Substitutions in a minibinder against a ComN-like regulator

The starting design is a helical minibinder of 94 residues, set against a mostly helical face of the ComN-like post-transcriptional regulator from Lottiidibacillus patelloidae. All structures and binding outcomes here are computed, and none has been measured.

Target sequence, which may be one domain of the protein: MIKGGYMLEQNMAVWKERALPVITSKLEELHMLGYERATVDEIWKVVLKKRKKKTEEPLMHDLINDILRVTPTDYMNWLTTEAITNDDWMSTFEDFKKEN

Starting binder sequence: MSLKEKIKRRRKKMILIILLIILEEAIEIYRQIGKAEAIDVDAVRKEVSKLADDDDDEVIKEIEKLIKEIPKAKKLEELEKAYKKAKKLKKELD

Backbone model:
């Protein structure tokens, strides 16, 4: 992809690996705030979801910026949306309600 | 070392890792078009400002300087020097 007169390799899997220390740091922040079940893969998926609204292809610094800007609200919104579209979670939630 | 100092040290290391990644990208962009002004450092600048509530930290001051230099670089050598400095700072924290 050419952007601003230059071309850089764009491989999201490679970029996830390169950004892993940053994702891990964000994860530790969420854990300290009480979101102990958050995982690296979930944070990455939050980032990708937020990027779907953007029309231009990212560079590595764009992805780092997106990771740093992830908030607990972003994570909770993603989690809620994922639960609605994933029958496994919804089925588990309904079973919990029946037992109580 | 106190828990507060441990957390601050870990965040400095994370910021330096971020800078190394950004600088590698900036160097490649500069090699292709002779400038790096398109690189957005706002989010990492904000992370550093959370640590700079105490102005006597020389590592923080060096980090702030490196962040400002990235989009303003006028020679590839400036980015390469910034990369070496960030790497040295990170090693000193390890």
């Amino acid at each position: 992809m050419i952007k601003g007169g230059y071309m850089l390799e764009q491989n999201m899997a490679v970029w996830k690996e390169r950004a892993l220390p940053v994702i891990t740091s964000k994860l530790e922040e969420l854990h300290m705030l009480g979101y102990e079940r958050a995982t690296v893969d979930e944070i990455w998926k939050v980032v990708l979801k937020k990027r779907k609204k953007k029309t231009e292809e990212p560079l590595m610094h764009d992805l780092i910026n997106d990771i740093l800007r992830v908030t607990p609200t972003d994570y909770m919104n993603w989690l809620t949306t994922e639960a609605i579209t994933n029958d496994d979670w919804m089925s588990t939630f309904e079973d919990f309600k029946k037992e109580n | 070392m106190s828990l507060k100092e441990k957390i601050k040290r870990r965040r400095k290391k994370m910021i330096l890792i971020i800078l190394l990644i950004i600088l590698e990208e900036a160097i490649e962009i500069y090699r292709q078009i002779g400038k790096a002004e398109a690189i957005d450092v706002d989010a990492v600048r904000k992370e550093v400002s959370k640590l700079a509530d105490d102005d006597d930290d020389e590592v923080i001051k060096e980090i702030e300087k490196l962040i400002k230099e990235i989009p303003k670089a006028k020679k590839l050598e400036e980015l390469e020097k910034a990369y070496k400095k960030a790497k040295k700072l990170k090693k000193e924290l390890d």

The binder's first helix supplies most of the interface. Its M14 and I17 rest on target S25 and P21, its I18 on target V22, I64 and L68, and its I21 on target M60 and I64. Salt bridges flank this greasy stripe, from binder R10 to target E28 and from binder E24 to target R18. Farther along, binder E25 and the loop after the helix gather around target H61, and the second helix runs back past target L68. Each trial modifies the reference, meaning the best design so far, which at first is the starting design.

Trial 1 is E25K+D40S. Binder E25, in the first helix, lies against target L59 and M60 and hydrogen-bonds to the backbone of M60 and H61 and to the H61 side chain. Binder D40, in the loop, hydrogen-bonds through its backbone to target H61 and N65 and forms a salt bridge with target R69. The predicted verdict is strongly destabilizing for binding, and the reference stands. The variant has no reliable placement on the target. Lysine cannot accept hydrogen bonds as glutamate does, which may matter, but the two substitutions are not separated here.

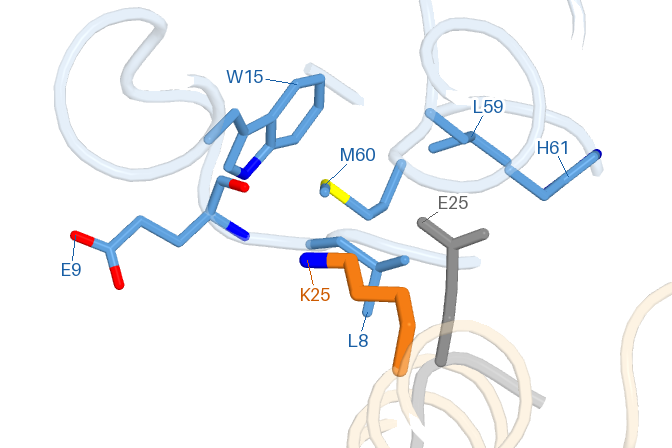
E25K laid onto the earlier design's pose, with the old side chain in gray, the new one in orange and target residues, including L59, M60 and H61, in blue. The close-ups each come from a single predicted structure, whose polar contacts are dashed; only those that persist from model to model count as bonds in the text.

Trial 2 is I29L, late in the first helix, where the isoleucine touches target L8. The computed effect on binding is neutral, so the reference is unchanged. Leucine makes no lasting contact with the target, which suggests that the contact with L8 is worth little.

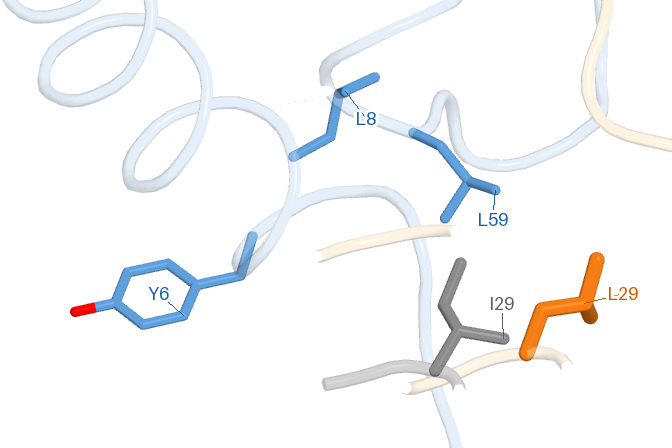
I29L with target Y6, L8 and L59.

Trial 3 is Q32R+A43F. Binder Q32, toward the end of the first helix, touches target M7 and hydrogen-bonds to its backbone, while binder A43, in the second helix, sits against target L68. If we introduce both, we see looser predicted binding, and neither is kept. The modelled complex is too uncertain to show new contacts. A phenyl ring may not fit where a methyl group sat, though the arginine could also be responsible.

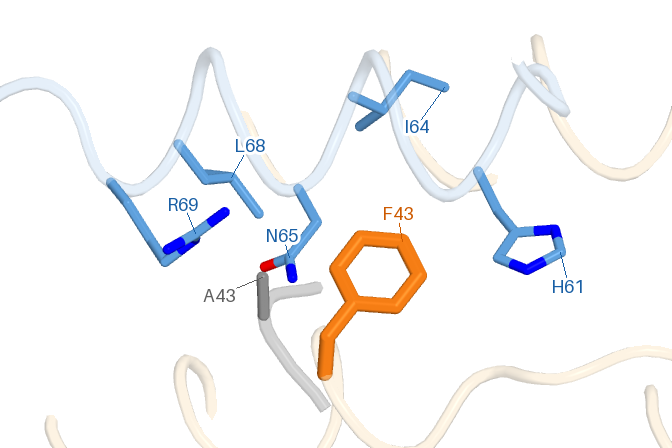
A43F with target H61, I64, N65, L68 and R69.

Trial 4 is I39H, at a loop residue that leans on target H61. Modelled target engagement is reduced relative to the reference, and isoleucine stays. No dependable pose emerges, so it is only a guess that a polar ring suits this loop less well than a branched hydrocarbon.

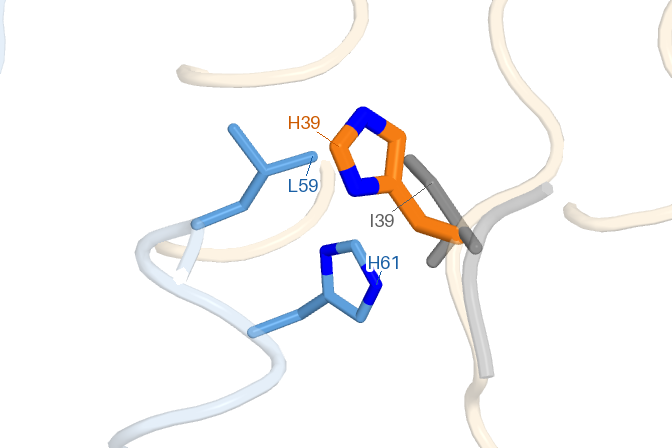
I39H laid onto the earlier design's pose, with target L59 and H61.

Trial 5 is I29K, again replacing the isoleucine that meets target L8. As I read the prediction, it is a non-event for binding, and it is not carried forward. Lysine finds no steady partner, and the binder shifts. Binder M14 and I21 now reach target P21 and binder I22 reaches target I64, while binder I18 leaves target L68 and binder E25 loses its hydrogen bonds to target H61. These changes may offset one another. With leucine and lysine both tolerated, position 29 looks peripheral.

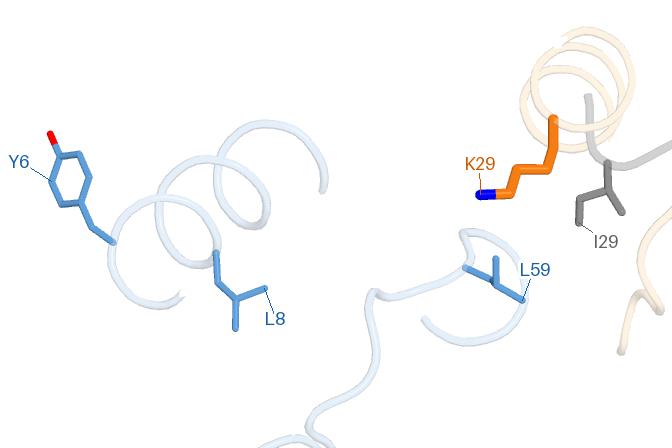
I29K with target Y6, L8 and L59.

Trial 6 is I29V+A43R, changing the binder residues that touch target L8 and L68, respectively. The pair is computed to be destabilizing for binding and is dropped. Its contacts cannot be assigned with confidence. Given the tolerance at position 29, the long arginine at 43 is the likelier cause, although it is not tested alone.

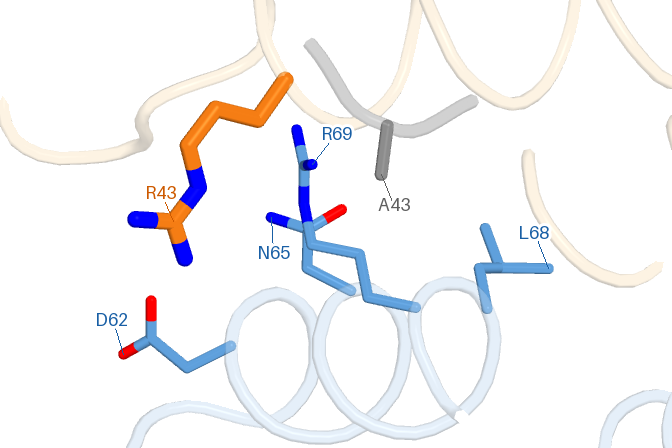
A43R with target D62, N65, L68 and R69.

Trial 7 is D40E, at the loop aspartate whose backbone bonds to target H61 and N65 and whose side chain pairs with target R69. The predicted effect is highly unfavorable for binding, and the reference holds. The variant settles into no convincing pose. Since the charge is unchanged, the extra methylene is the probable trouble, perhaps because the loop needs a short side chain to present its backbone to the target.

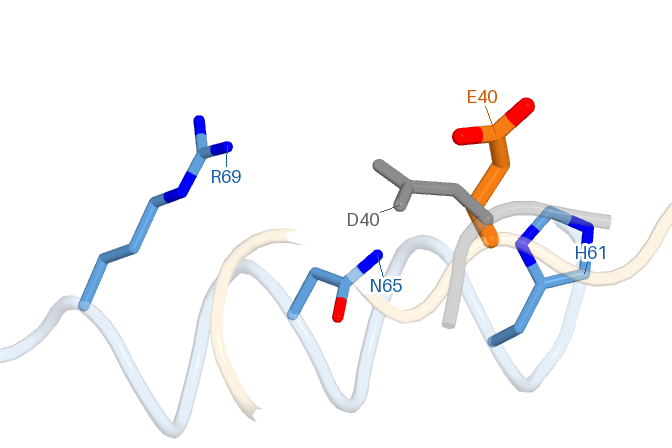
D40E with target H61, N65 and R69.

Trial 8 is D40P, replacing the same partner of target H61, N65 and R69. With proline introduced, we see much looser modelled binding, and the substitution is set aside. Again there is no trustworthy structure to inspect. Proline lacks the backbone NH and restricts the shape of the chain, and either property could disrupt the loop's hydrogen bonds to the target.

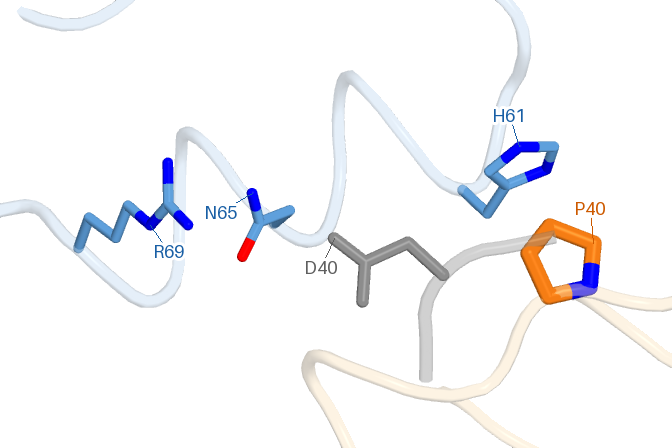
D40P with target H61, N65 and R69.

Trial 9 is D40E+A43R, altering both the loop aspartate beside target H61, N65 and R69 and the alanine against target L68. Predicted engagement falls far below that of the reference, which is retained. The binder's placement is unresolved. D40E alone is enough for a large loss, and arginine at 43 evidently does not rescue it.

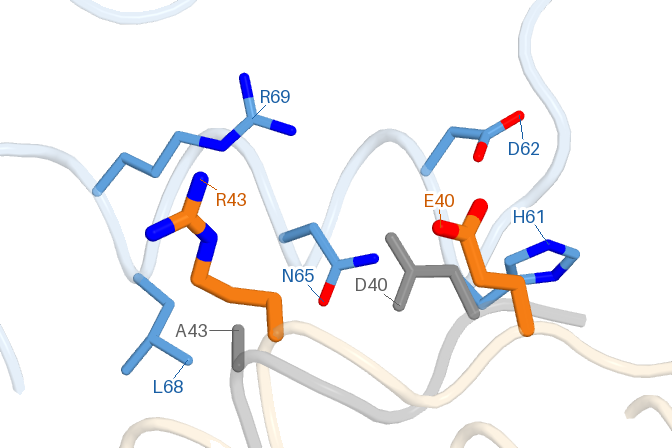
D40E+A43R with target H61, D62, N65, L68 and R69.

Trial 10 is I21Y, in the first helix, where isoleucine nestles against target M60 and I64. I read this one as a loss for predicted binding, so isoleucine remains. No firm pose shows where the tyrosine goes. Its larger, rigid ring and polar tip may be a poor match for this hydrophobic patch.

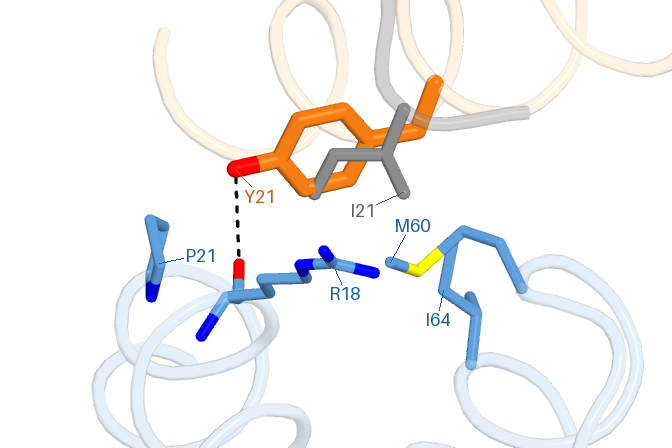
I21Y with target R18, P21, M60 and I64.

Trial 11 is I18A, in the middle of the first helix, where isoleucine contacts target V22, I64 and L68. The predicted verdict is strongly stabilizing for binding, and the variant becomes the reference. Alanine keeps only the contact with target L68, but binder R11 now meets target E29, and binder M14 spreads onto target K26 and L68. Binder E25 lets go of target L59, and binder E47 of target L68. A plausible reading is that isoleucine props the helix away from the target, and a smaller residue lets its neighbors settle. A residue with many contacts can still be too large for its place.

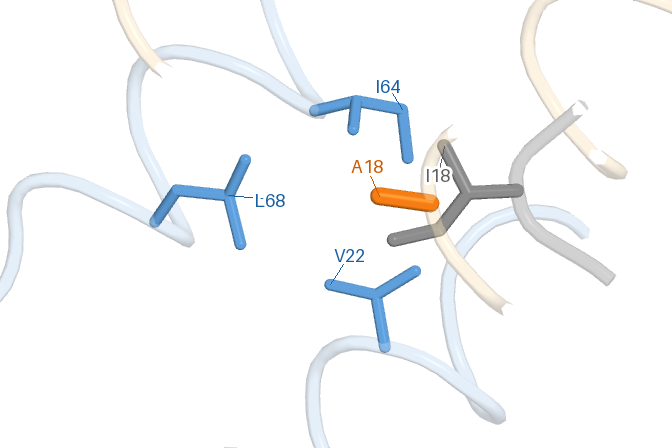
I18A with target V22, I64 and L68.

Trial 12 adds A43G to the I18A reference, in which this second-helix alanine lies against target N65, L68 and R69. The computed effect is favorable for binding, and the reference becomes I18A+A43G. Glycine only grazes target N65 and R69, but the backbone of binder V44 gains a hydrogen bond to target N65, and binder E47 returns to target L68. Glycine usually costs some helix stability, yet here losing the methyl group seems to let the backbone approach more closely. That agrees with the losses in the pairs carrying phenylalanine or arginine at 43.

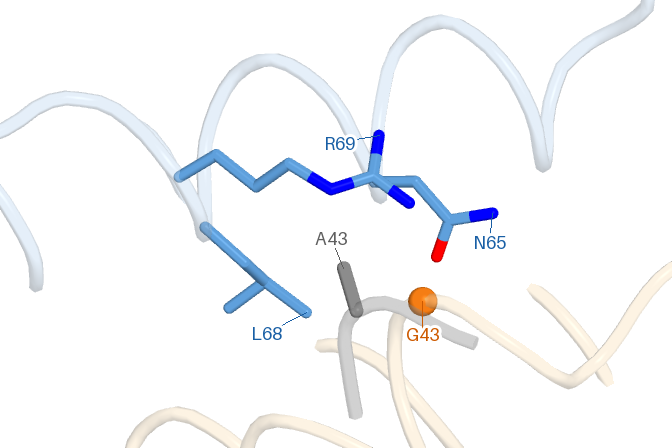
A43G with target N65, L68 and R69.

Trial 13 is E25K+E28M, both in the first helix. Binder E25 touches target M60 and H61, hydrogen-bonding to the backbone of each and to the histidine side chain, while binder E28 just brushes target R18. If we introduce the pair, we see far looser predicted binding, and neither is kept. The lysine still touches target M60, but it loses the hydrogen bonds and brings a positive charge near target R18, which the methionine only skims. Binder D40 replaces I39 in packing against target H61, and the bond from binder V44 to target N65 disappears. Repulsion and lost hydrogen bonds make E25K the likely cause, consistent with trial 1, though neither trial isolates it.

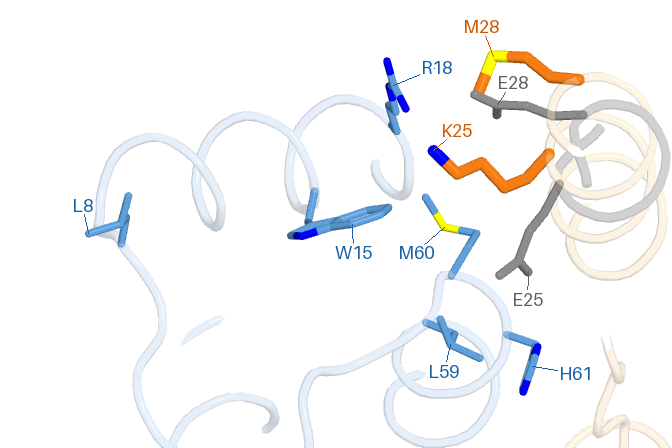
E25K+E28M with target residues including R18, M60 and H61.

Trial 14 is M14Q, at a first-helix methionine lying across target S25, K26 and L68. Modelled engagement is comparable to the reference, so methionine stays. Glutamine preserves that packing and adds hydrogen bonds to target S25, K26 and E29. Binder I7 gains target M32 and binder I21 gains target A19 and V22, while binder E25 and I39 lose contacts with target H61. The new hydrogen bonds may do little more than repay the cost of taking polar groups out of water.

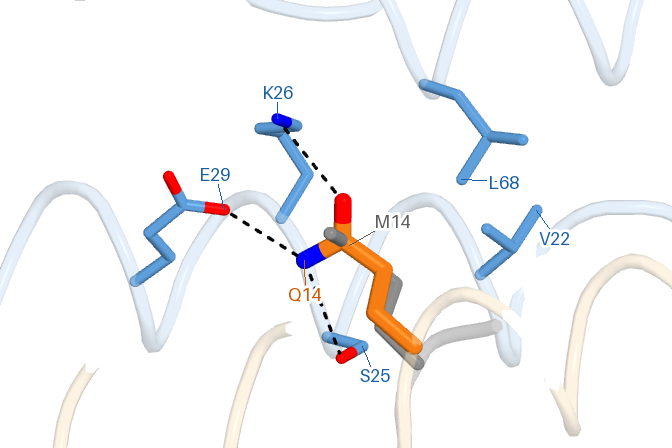
M14Q with target V22, S25, K26, E29 and L68.

Trial 15 is D40S+E47Y. In the current reference, binder D40 still bonds through its backbone to target H61 and N65, but it has no salt bridge and sits near the negative charge of target D62. Binder E47, in the second helix, rests on target L68. To my eye the pair is a gain for predicted binding, and both join the reference. Serine keeps the backbone bonds without the charge, and tyrosine lies against target E29 and L68 while hydrogen-bonding to E29. Binder I7 picks up target M32, binder A18 meets target V22, and the backbone of binder G43 bonds to target N65, although binder E25 and I39 give up contacts with target H61. Relief of repulsion, the tyrosine's contacts or both could explain the gain. The result also suggests that serine was not the main problem in trial 1, though the surrounding design differs.

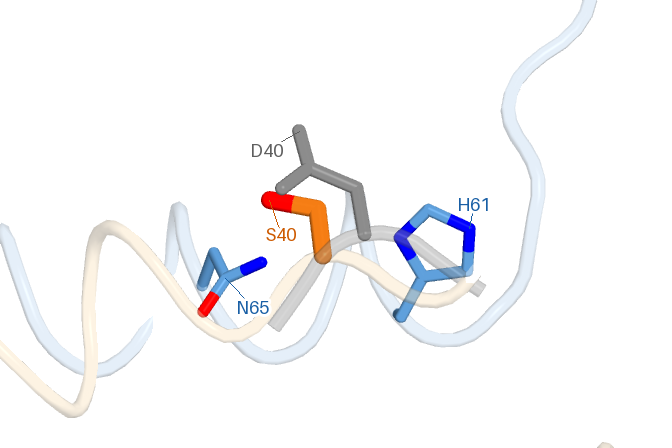
D40S with target H61 and N65.

Trial 16 is L79Y, in the binder's fourth helix, where leucine has no persistent contact with the target. The computed verdict is destabilizing for binding, and leucine is kept. Tyrosine makes no stable target contact either, so the contacts do not explain the loss.

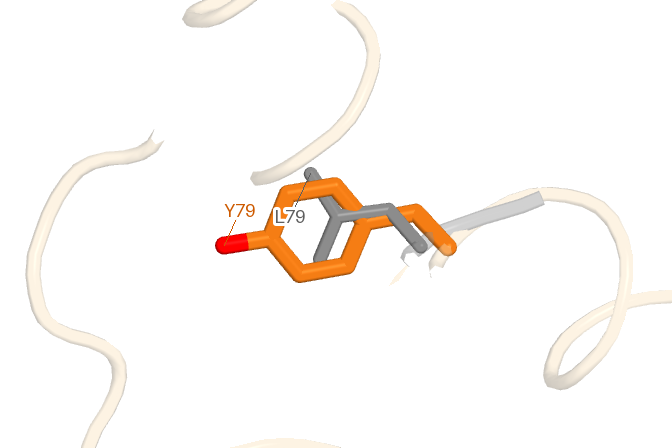
L79Y, with no target residue near enough to be drawn.

The best design overall is I18A+D40S+A43G+E47Y. It is predicted to bind far better than the starting design, and its interface is modelled with confidence.

Final binder sequence: MSLKEKIKRRRKKMILIALLIILEEAIEIYRQIGKAEAISVDGVRKYVSKLADDDDDEVIKEIEKLIKEIPKAKKLEELEKAYKKAKKLKKELD

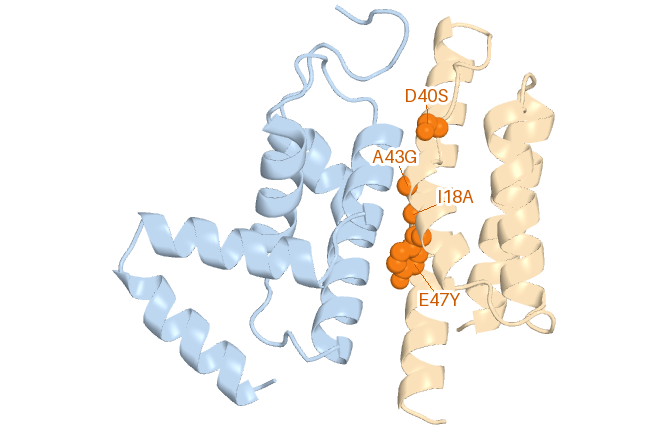
The whole final complex, with the target in pale blue, the binder in pale orange and the side chains that differ from the start as orange spheres.

Against this target, the predictions favor a first helix that lays a hydrophobic stripe over target P21, V22, M60 and I64, using binder I17, I21 and I22 around a small alanine at 18. Binder position 14 accepts methionine or glutamine, and position 29 appears to matter little. Complementary charges line the edges of the final model, where binder R10, R11, E28 and D42 pair with target E28, E29, R18 and R69, respectively.

In the loop and second helix, they favor residues that let the binder's backbone reach target H61 and N65: a short polar side chain at 40 and glycine at 43. Serine at 40 is favored together with tyrosine at 47, which spans target E29 and L68. On the binder, the predictions argue against glutamate or proline at 40, tyrosine at 21 or 79 and histidine at 39, and, from paired substitutions only, against lysine at 25 and bulky residues at 43. Where the helices meet closely, they favor leaving room for the backbone to settle against the target.